# A nanobody against an anti-anti-sigma factor

The target is an anti-anti-sigma factor from Actinomycetes, or possibly one domain of it: MLQSGGGAGLTLLTTVRDDALVLVTAAGEIDAASVGDFRLVLAQACGVGDKLVVDLSRVRFLSCAGLRALEEASRERPALSVVATGRLVLRAFDVSGVGDAVDVRPRLTEACAFARA

The starting binder is a 122-residue nanobody: EVQVVESGGGLVQPGGSLRLSCAASGFSSGVKIVAFGWYRQAPGNQHERVAIISSSGSTDYPDSVKGRFTISRDNAKNTGYLQMNSLKSEDTAVYYCATYLRAYGEDAVVYWGQGTQVTVSS

Structure prediction before any mutation:
């Protein structure tokens, strides 16, 4: 069984790079059916290390609950950075105001640099 | 696919002991388990790492469990263990095993088990 995020709706993968950076990569939709898995994976990742990047570049939809999960994780890990490129996802950050509390970058290299700083 | 299965949780009285097991399977011979970690989460609390053991055998524990918990691994069985002694009520939590798997030349991928409940109550 994959690490949280069942079936074709949401796929989640957690990796640890050599410098102890924890990367959570998500693909699909973060909605009412999948957000529980997303929250669990974020909480687990926060337990793994202090440097956390969440890559949402392949996420097509991000619910209010998903934004709240990211905000909660950022309080746990203040250096958390998010990769987001999709227009709907970026608008979700903007409309919710969560983009004011959570670092959001268009490229993985930039998000990793933020988390490491 | 990769599977991580915990076992050994249960109800125990304060001062008692439990041994948790974490079996990893479903990966090719070119993939190695570079670490086993045990994490716990009680309601209302954040995930806390309680033990980690590297492939070299190096271990680390937070002060809250040091001296009471011992992590070990059996590489032939792809299995990690957590011996928990002198259990206290504050040890009550769901315990999760994390396995850190690395193919040659790649970053480690973390796979989590389903969790096993440990309840310390008189």
């Amino acid at each position: 069984m994959l690490q949280s995020g069942g079936g074709a709706g949401l796929t989640l993968l957690t990796t640890v790079r050599d410098d102890a950076l924890v990367l959570v990569t998500a693909a699909g939709e973060i909605d009412a059916a999948s957000v529980g898995d997303f929250r669990l994976v974020l909480a687990q990742a926060c337990g793994v290390g202090d440097k956390l990047v969440v890559d949402l570049s392949r996420v097509r939809f991000l619910s209010c609950a998903g934004l709240r999960a990211l905000e909660e994780a950022s309080r746990e890990r203040p250096a958390l950075s998010v990769v987001a490129t999709g227009r709907l996802v970026l608008r979700a950050f903007d409309v919710s105001g969560v983009g004011d509390a959570v670092d959001v970058r268009p490229r993985l290299t930039e998000a990793c640099a933020f988390a490491r700083a | 696919e990769v599977q991580v299965v915990e076992s050994g949780g249960g109800l125990v009285q304060p001062g008692g002991s439990l041994r948790l097991s974490c079996a990893a399977s479903g990966f090719s011979s070119g993939v190695k388990i570079v670490a086993f970690g045990w994490y716990r989460q009680a309601p209302g609390n954040q995930h806390e790492r309680v033990a980690i053991i590297s492939s070299s055998g190096s271990t680390d524990y937070p002060d809250s469990v040091k001296g009471r918990f011992t992590i070990s691994r059996d590489n032939a069985k792809n299995t990690g263990y957590l011996q928990m002694n002198s259990l206290k009520s504050e040890d009550t939590a769901v315990y999760y095993c994390a396995t850190y798997l690395r193919a040659y030349g790649e970053d480690a991928v973390v796979y989590w088990g389903q969790g096993t409940q440990v309840t310390v109550s008189s």

Numbering is sequential along each chain and follows no antibody scheme. All structures and effects on binding are a prediction model's presumably reasonable guesses, not measurements.

The binder's CDR3 loop runs along a target strand. Its Ala108 and Val110 form backbone hydrogen bonds with target Val16 and Thr14, respectively, Val109 rests on target Leu13 and Thr15, and Asp107 makes a salt bridge with target Arg17. Binder Tyr100 covers target Val16 and Val48, while framework residues Tyr39, Gln46, His47 and Trp112 mainly meet the target's helices.

Each step is compared with the best design so far, called the reference.

## CDR3 along the target strand

Step 1 combines A108N and V110T and is predicted to impair binding severely. The reference pairs both positions with the target backbone, but the variant cannot be placed reliably. Threonine replaces a valine methyl with a hydroxyl, which may pack less well against target Thr14, although either mutation could be responsible.

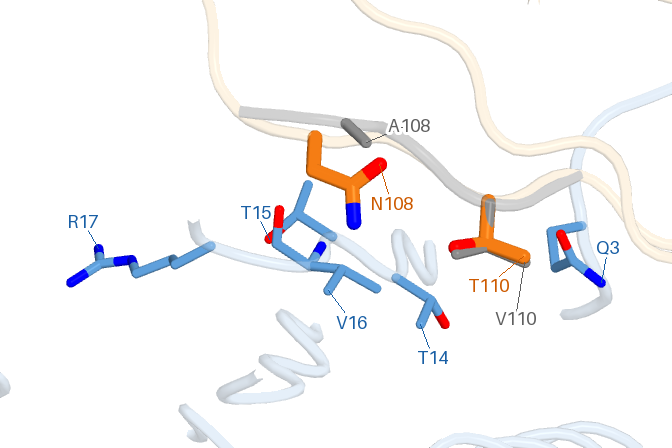
A108N and V110T overlaid on the reference pose, with old side chains gray, new ones orange, and target Thr14 to Arg17 blue. Each close-up shows one of several predicted models, with close polar atoms joined by dashes; the description keeps to bonds found in a majority of the models.

In step 2, R102H with V110T is expected to reduce affinity greatly. Binder Arg102 has no consistent target partner, and the variant has no clear binding mode. Suspicion falls on the recurring V110T, but it is not tested alone.

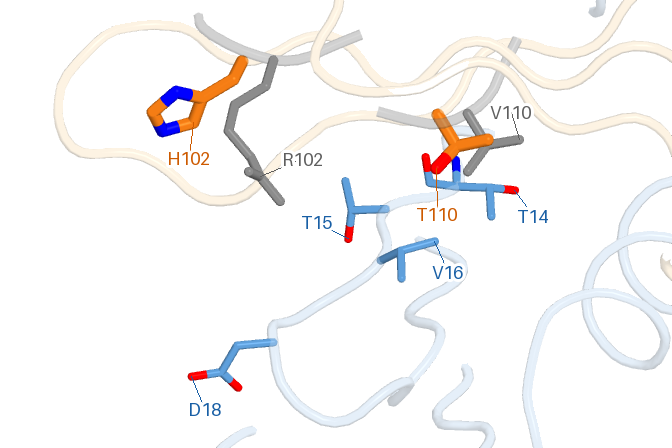
R102H and V110T with target Thr14, Thr15, Val16 and Asp18.

Step 3, Y100D plus D107Y, is predicted to be very damaging. It puts a charge where a ring covered target Val16 and Val48, and removes the acid that paired with target Arg17. Either change could explain why the docking becomes uncertain.

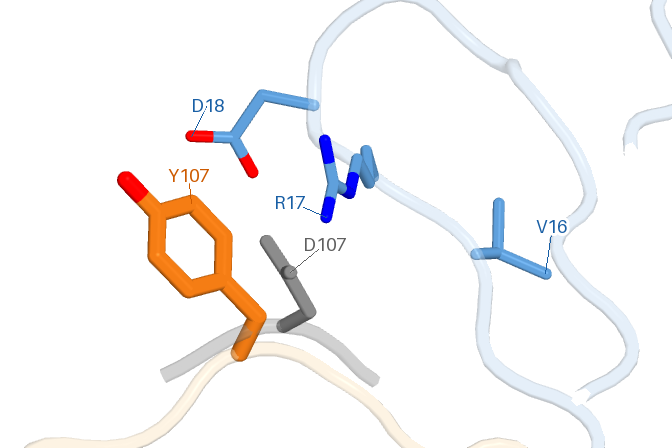
D107Y on the reference pose, with target Val16, Arg17 and Asp18.

Step 4 introduces A108P, which is predicted to improve binding and joins the reference. The backbone hydrogen bond with target Val16 persists, so no new contact explains the gain. Proline restricts backbone rotation and may hold the loop in a shape ready for pairing.

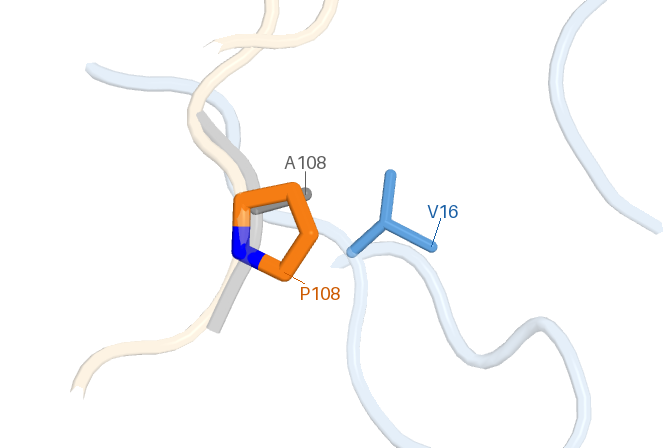
A108P with target Val16.

A large loss of affinity is expected from D107W and V110S in step 5. Tryptophan cannot form the salt bridge to target Arg17, and serine offers target Thr14 less packing surface than valine. No dependable complex emerges, and the two effects cannot be separated.

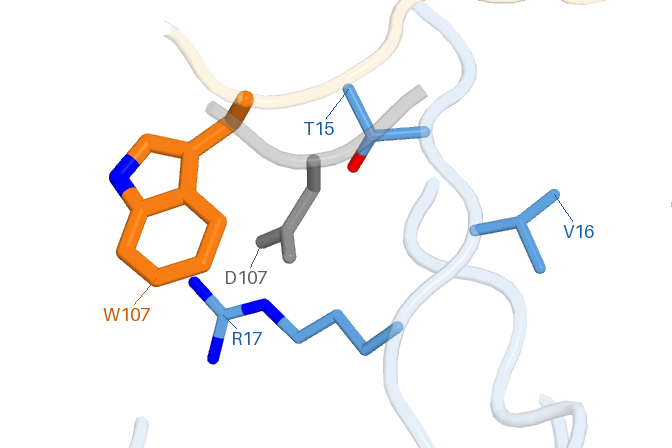
D107W on the reference pose, with target Thr15, Val16 and Arg17.

Step 6 pairs D107G with P108N and is predicted to impair binding sharply. Binder Asn108 keeps the backbone bond to target Val16, but Gly107 only grazes the strand. Binder Glu106 takes over the salt bridge to target Arg17, apparently without making up for the lost aspartate, a looser loop, or both.

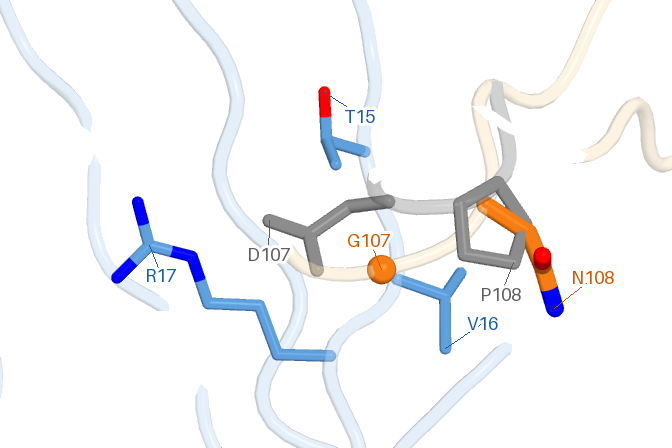
D107G and P108N with target Thr15, Val16 and Arg17.

## The target's valine patch and the binder's CDR1

Y100W, in step 7, is predicted to be highly damaging. Tyrosine lies against target Val16 and Val48, whereas the tryptophan variant finds no convincing placement. Both residues are aromatic, so the larger double ring may simply fit this spot poorly.

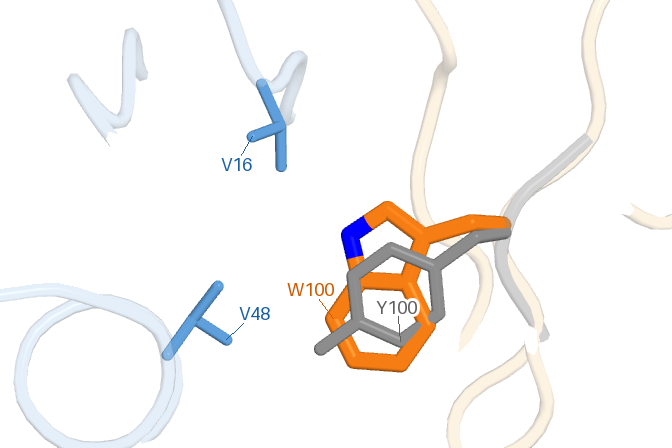
Y100W on the reference pose, with target Val16 and Val48.

Step 8 makes K32R, which is predicted to be tolerated, with no clear gain, and is not carried forward. Neither basic residue engages the target consistently from CDR1. Elsewhere, binder Tyr111 picks up a contact with target Met1, to no evident benefit.

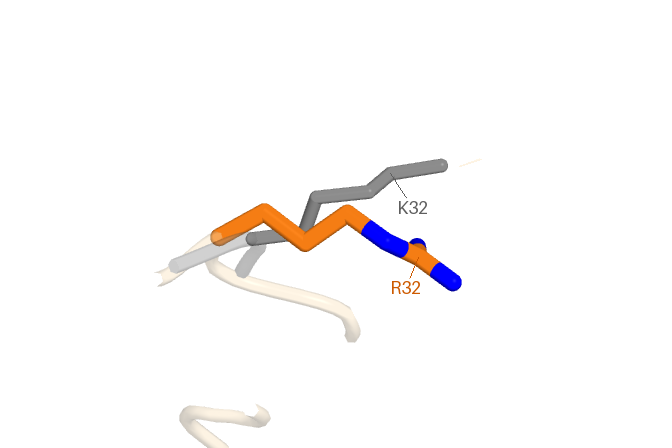
K32R, with no target residue near enough to draw.

## Side chains facing target Leu13 to Arg17

In step 9, D107E is expected to reduce affinity steeply. Glutamate retains the charge that pairs with target Arg17, yet the binder's position becomes uncertain. The extra methylene may misplace the carboxylate or alter the loop, suggesting that charge alone is insufficient.

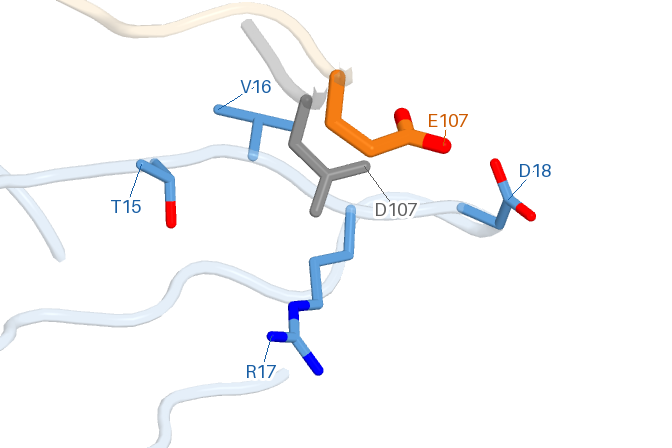
D107E on the reference pose, with target Thr15 to Asp18.

Step 10, V110L, is predicted to impair binding. Leucine keeps the backbone bond and packing at target Thr14 and also reaches target Val16 and Val48, so the contacts do not explain the loss. One possibility is that leucine lacks valine's branch at the beta carbon, which favors an extended backbone.

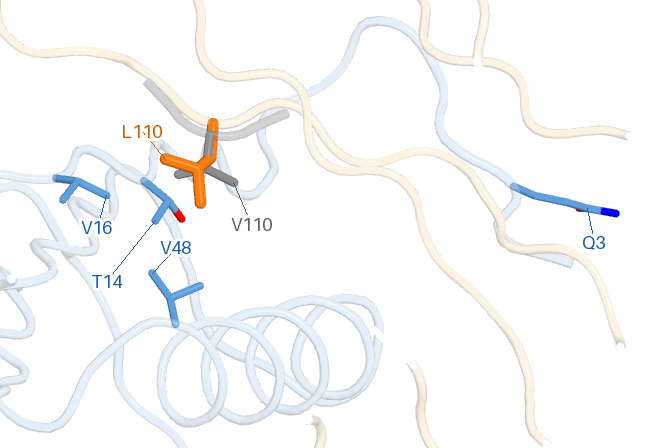
V110L with target Gln3, Thr14, Val16 and Val48.

With D107S in step 11, binding is predicted to be badly impaired. Serine is short and polar like aspartate but cannot form a salt bridge with target Arg17, and the complex is poorly defined. Taken with D107E, this suggests that both length and charge matter.

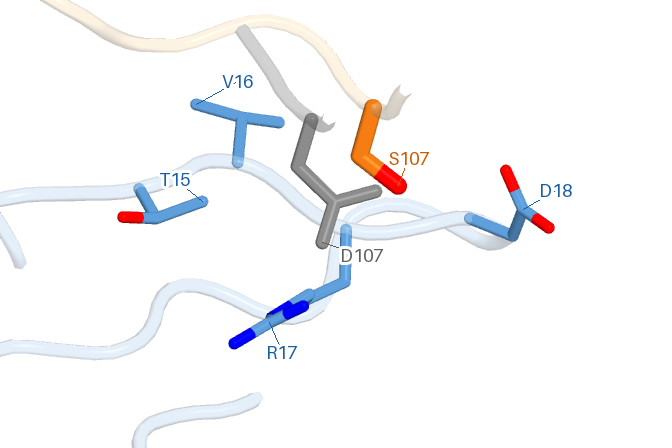
D107S with target Thr15 to Asp18.

Step 12 tries V110Y and is expected to reduce affinity drastically. Valine sits against target Thr14, while the tyrosine variant has no reliable docking. A long aromatic side chain may keep the two backbones from pairing.

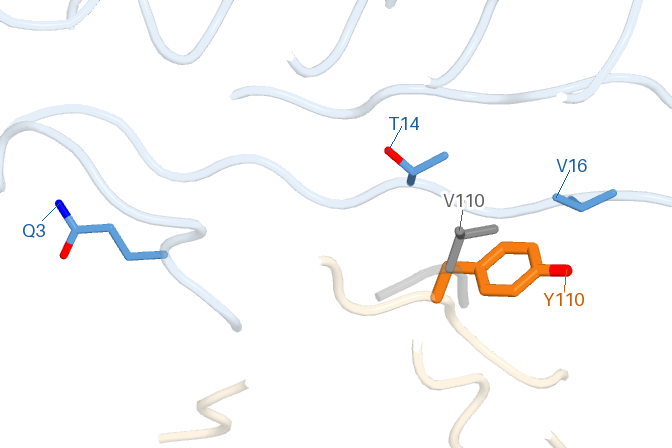
V110Y with target Gln3, Thr14 and Val16.

V109W is predicted to be severely damaging in step 13. Valine's contacts with target Leu13 and Thr15 give way to an uncertain arrangement. Tryptophan is probably too bulky, though one substitution says little about what else would fit.

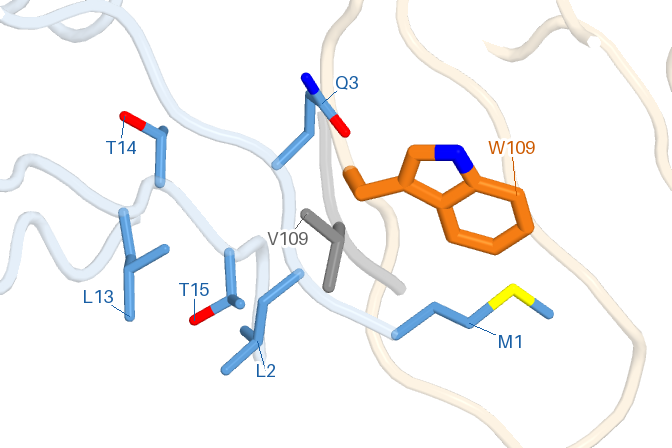
V109W with target Met1 to Gln3 and Leu13 to Thr15.

Step 14 brings V110H, predicted to impair binding heavily. The pairing with target Thr14 can no longer be modelled with confidence. Histidine's flat, polar ring seems a poor substitute for a compact, branched hydrocarbon.

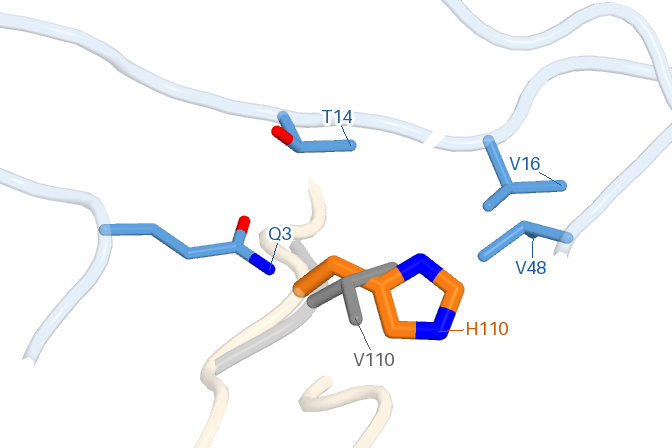
V110H on the reference pose, with target Thr14, Val16 and Val48.

In step 15, Y100F and V110W together are expected to reduce affinity by a wide margin. The ring over the target valines loses its hydroxyl, the side chain at target Thr14 grows, and no trustworthy complex results. The earlier rings at binder position 110 make tryptophan a suspect, leaving the hydroxyl's role unresolved.

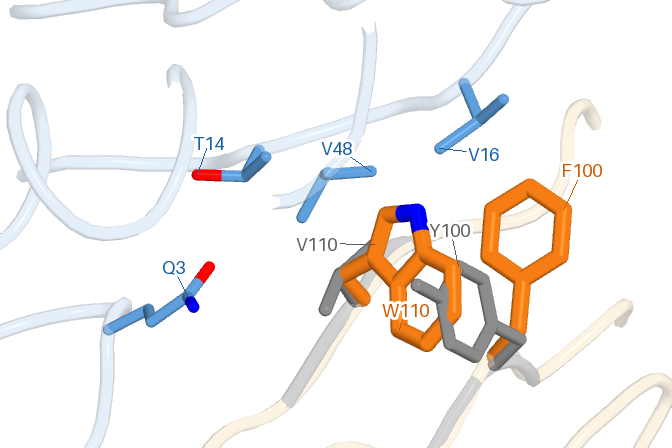
Y100F and V110W on the reference pose, with target Thr14, Val16 and Val48.

Step 16, Y100R, is predicted to be strongly damaging. A flexible, charged side chain replaces the ring on target Val16 and Val48, and the binder has no settled placement. These nonpolar residues offer nothing to offset a charge, which may explain the loss.

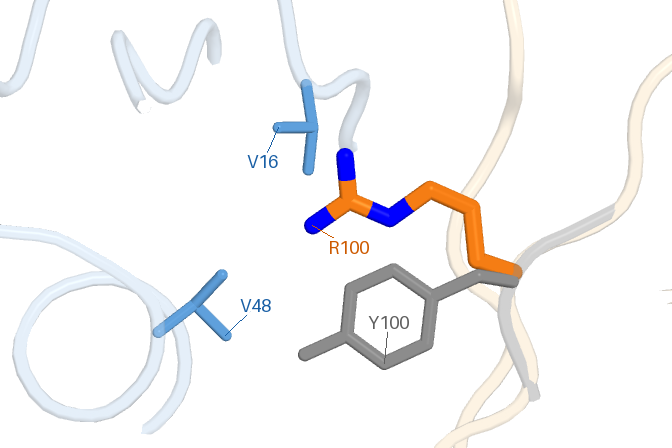
Y100R on the reference pose, with target Val16 and Val48.

V110I, in step 17, is expected to enhance affinity and enters the reference alongside A108P. Isoleucine preserves the bond and packing at target Thr14, extends to target Val16 and Val48, and adds a hydrogen bond from its backbone to target Gln3. Leucine reaches the same valines without benefit, so the advantage plausibly comes from combining that reach with beta branching.

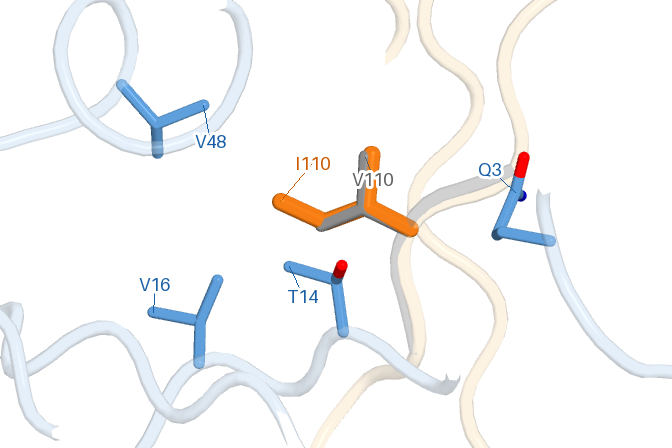
V110I with target Gln3, Thr14, Val16 and Val48.

## CDR1, CDR2 and the ends of the paired segment

Step 18 combines V31T and S56D, is predicted to be advantageous, and becomes the reference. Neither position has a stable target contact before or after, and binder Trp112 loses its packing against target Gln3. The contacts therefore leave the gain unexplained, and neither mutation can be credited alone.

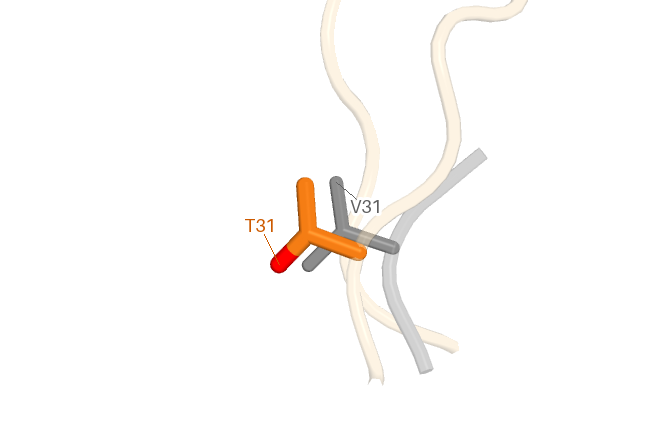
V31T, with no target residue near enough to draw.

In step 19, D107I with I110F is predicted to impair binding greatly. The acid facing target Arg17 disappears, and a rigid ring replaces the isoleucine against target Thr14, Val16 and Val48. The docking becomes unreliable, and earlier steps give grounds to suspect both mutations.

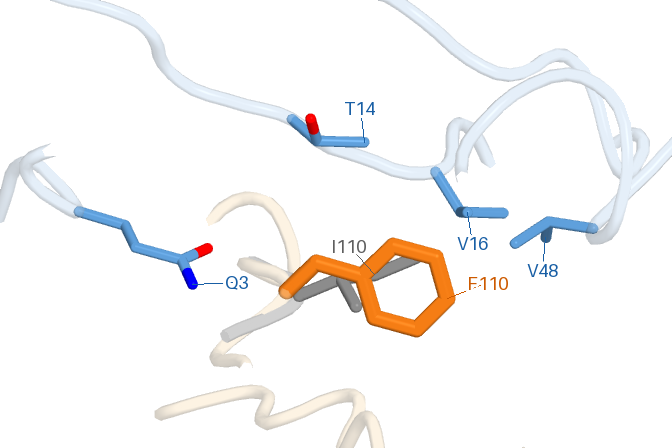
I110F with target Gln3, Thr14, Val16 and Val48.

## The interface as a whole

The best design carries V31T, S56D, A108P and V110I and is predicted to bind far better than the start: EVQVVESGGGLVQPGGSLRLSCAASGFSSGTKIVAFGWYRQAPGNQHERVAIISSDGSTDYPDSVKGRFTISRDNAKNTGYLQMNSLKSEDTAVYYCATYLRAYGEDPVIYWGQGTQVTVSS

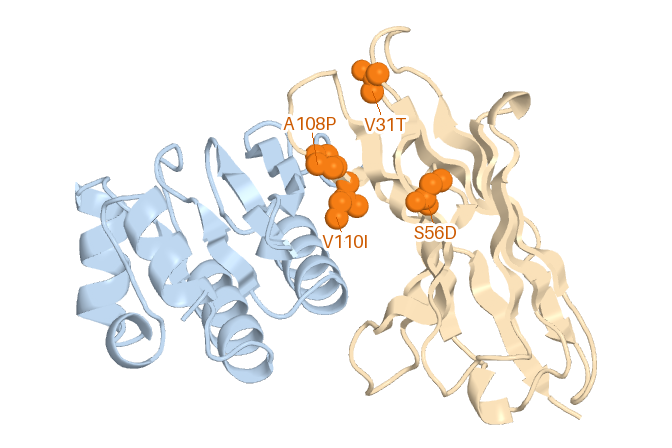
The final complex, with the target pale blue, the binder pale orange and the mutated side chains as orange spheres.

The predictions favor a CDR3 that pairs its backbone with target Thr14 and Val16. In the binder, they prefer a short acid at 107 for target Arg17, proline at 108, a compact valine at 109, and a beta-branched hydrocarbon at 110, ideally isoleucine reaching target Val16 and Val48. Binder Tyr100, which ends up touching only target Val16, is best kept.

The binder's framework completes the modelled interface, with Tyr39 on target Gly47 and Val48, Gln46 on target Glu76, His47 on target Ala43 and Gln44, and Trp112 on target Gln44 and Val48. Alternatives at these positions are untested.

The predictions argue against lengthening or neutralizing binder Asp107, placing bulky rings at 109 or 110, and putting tryptophan or a charge at 100. Along this strand they appear to favor precise side-chain shape over added size.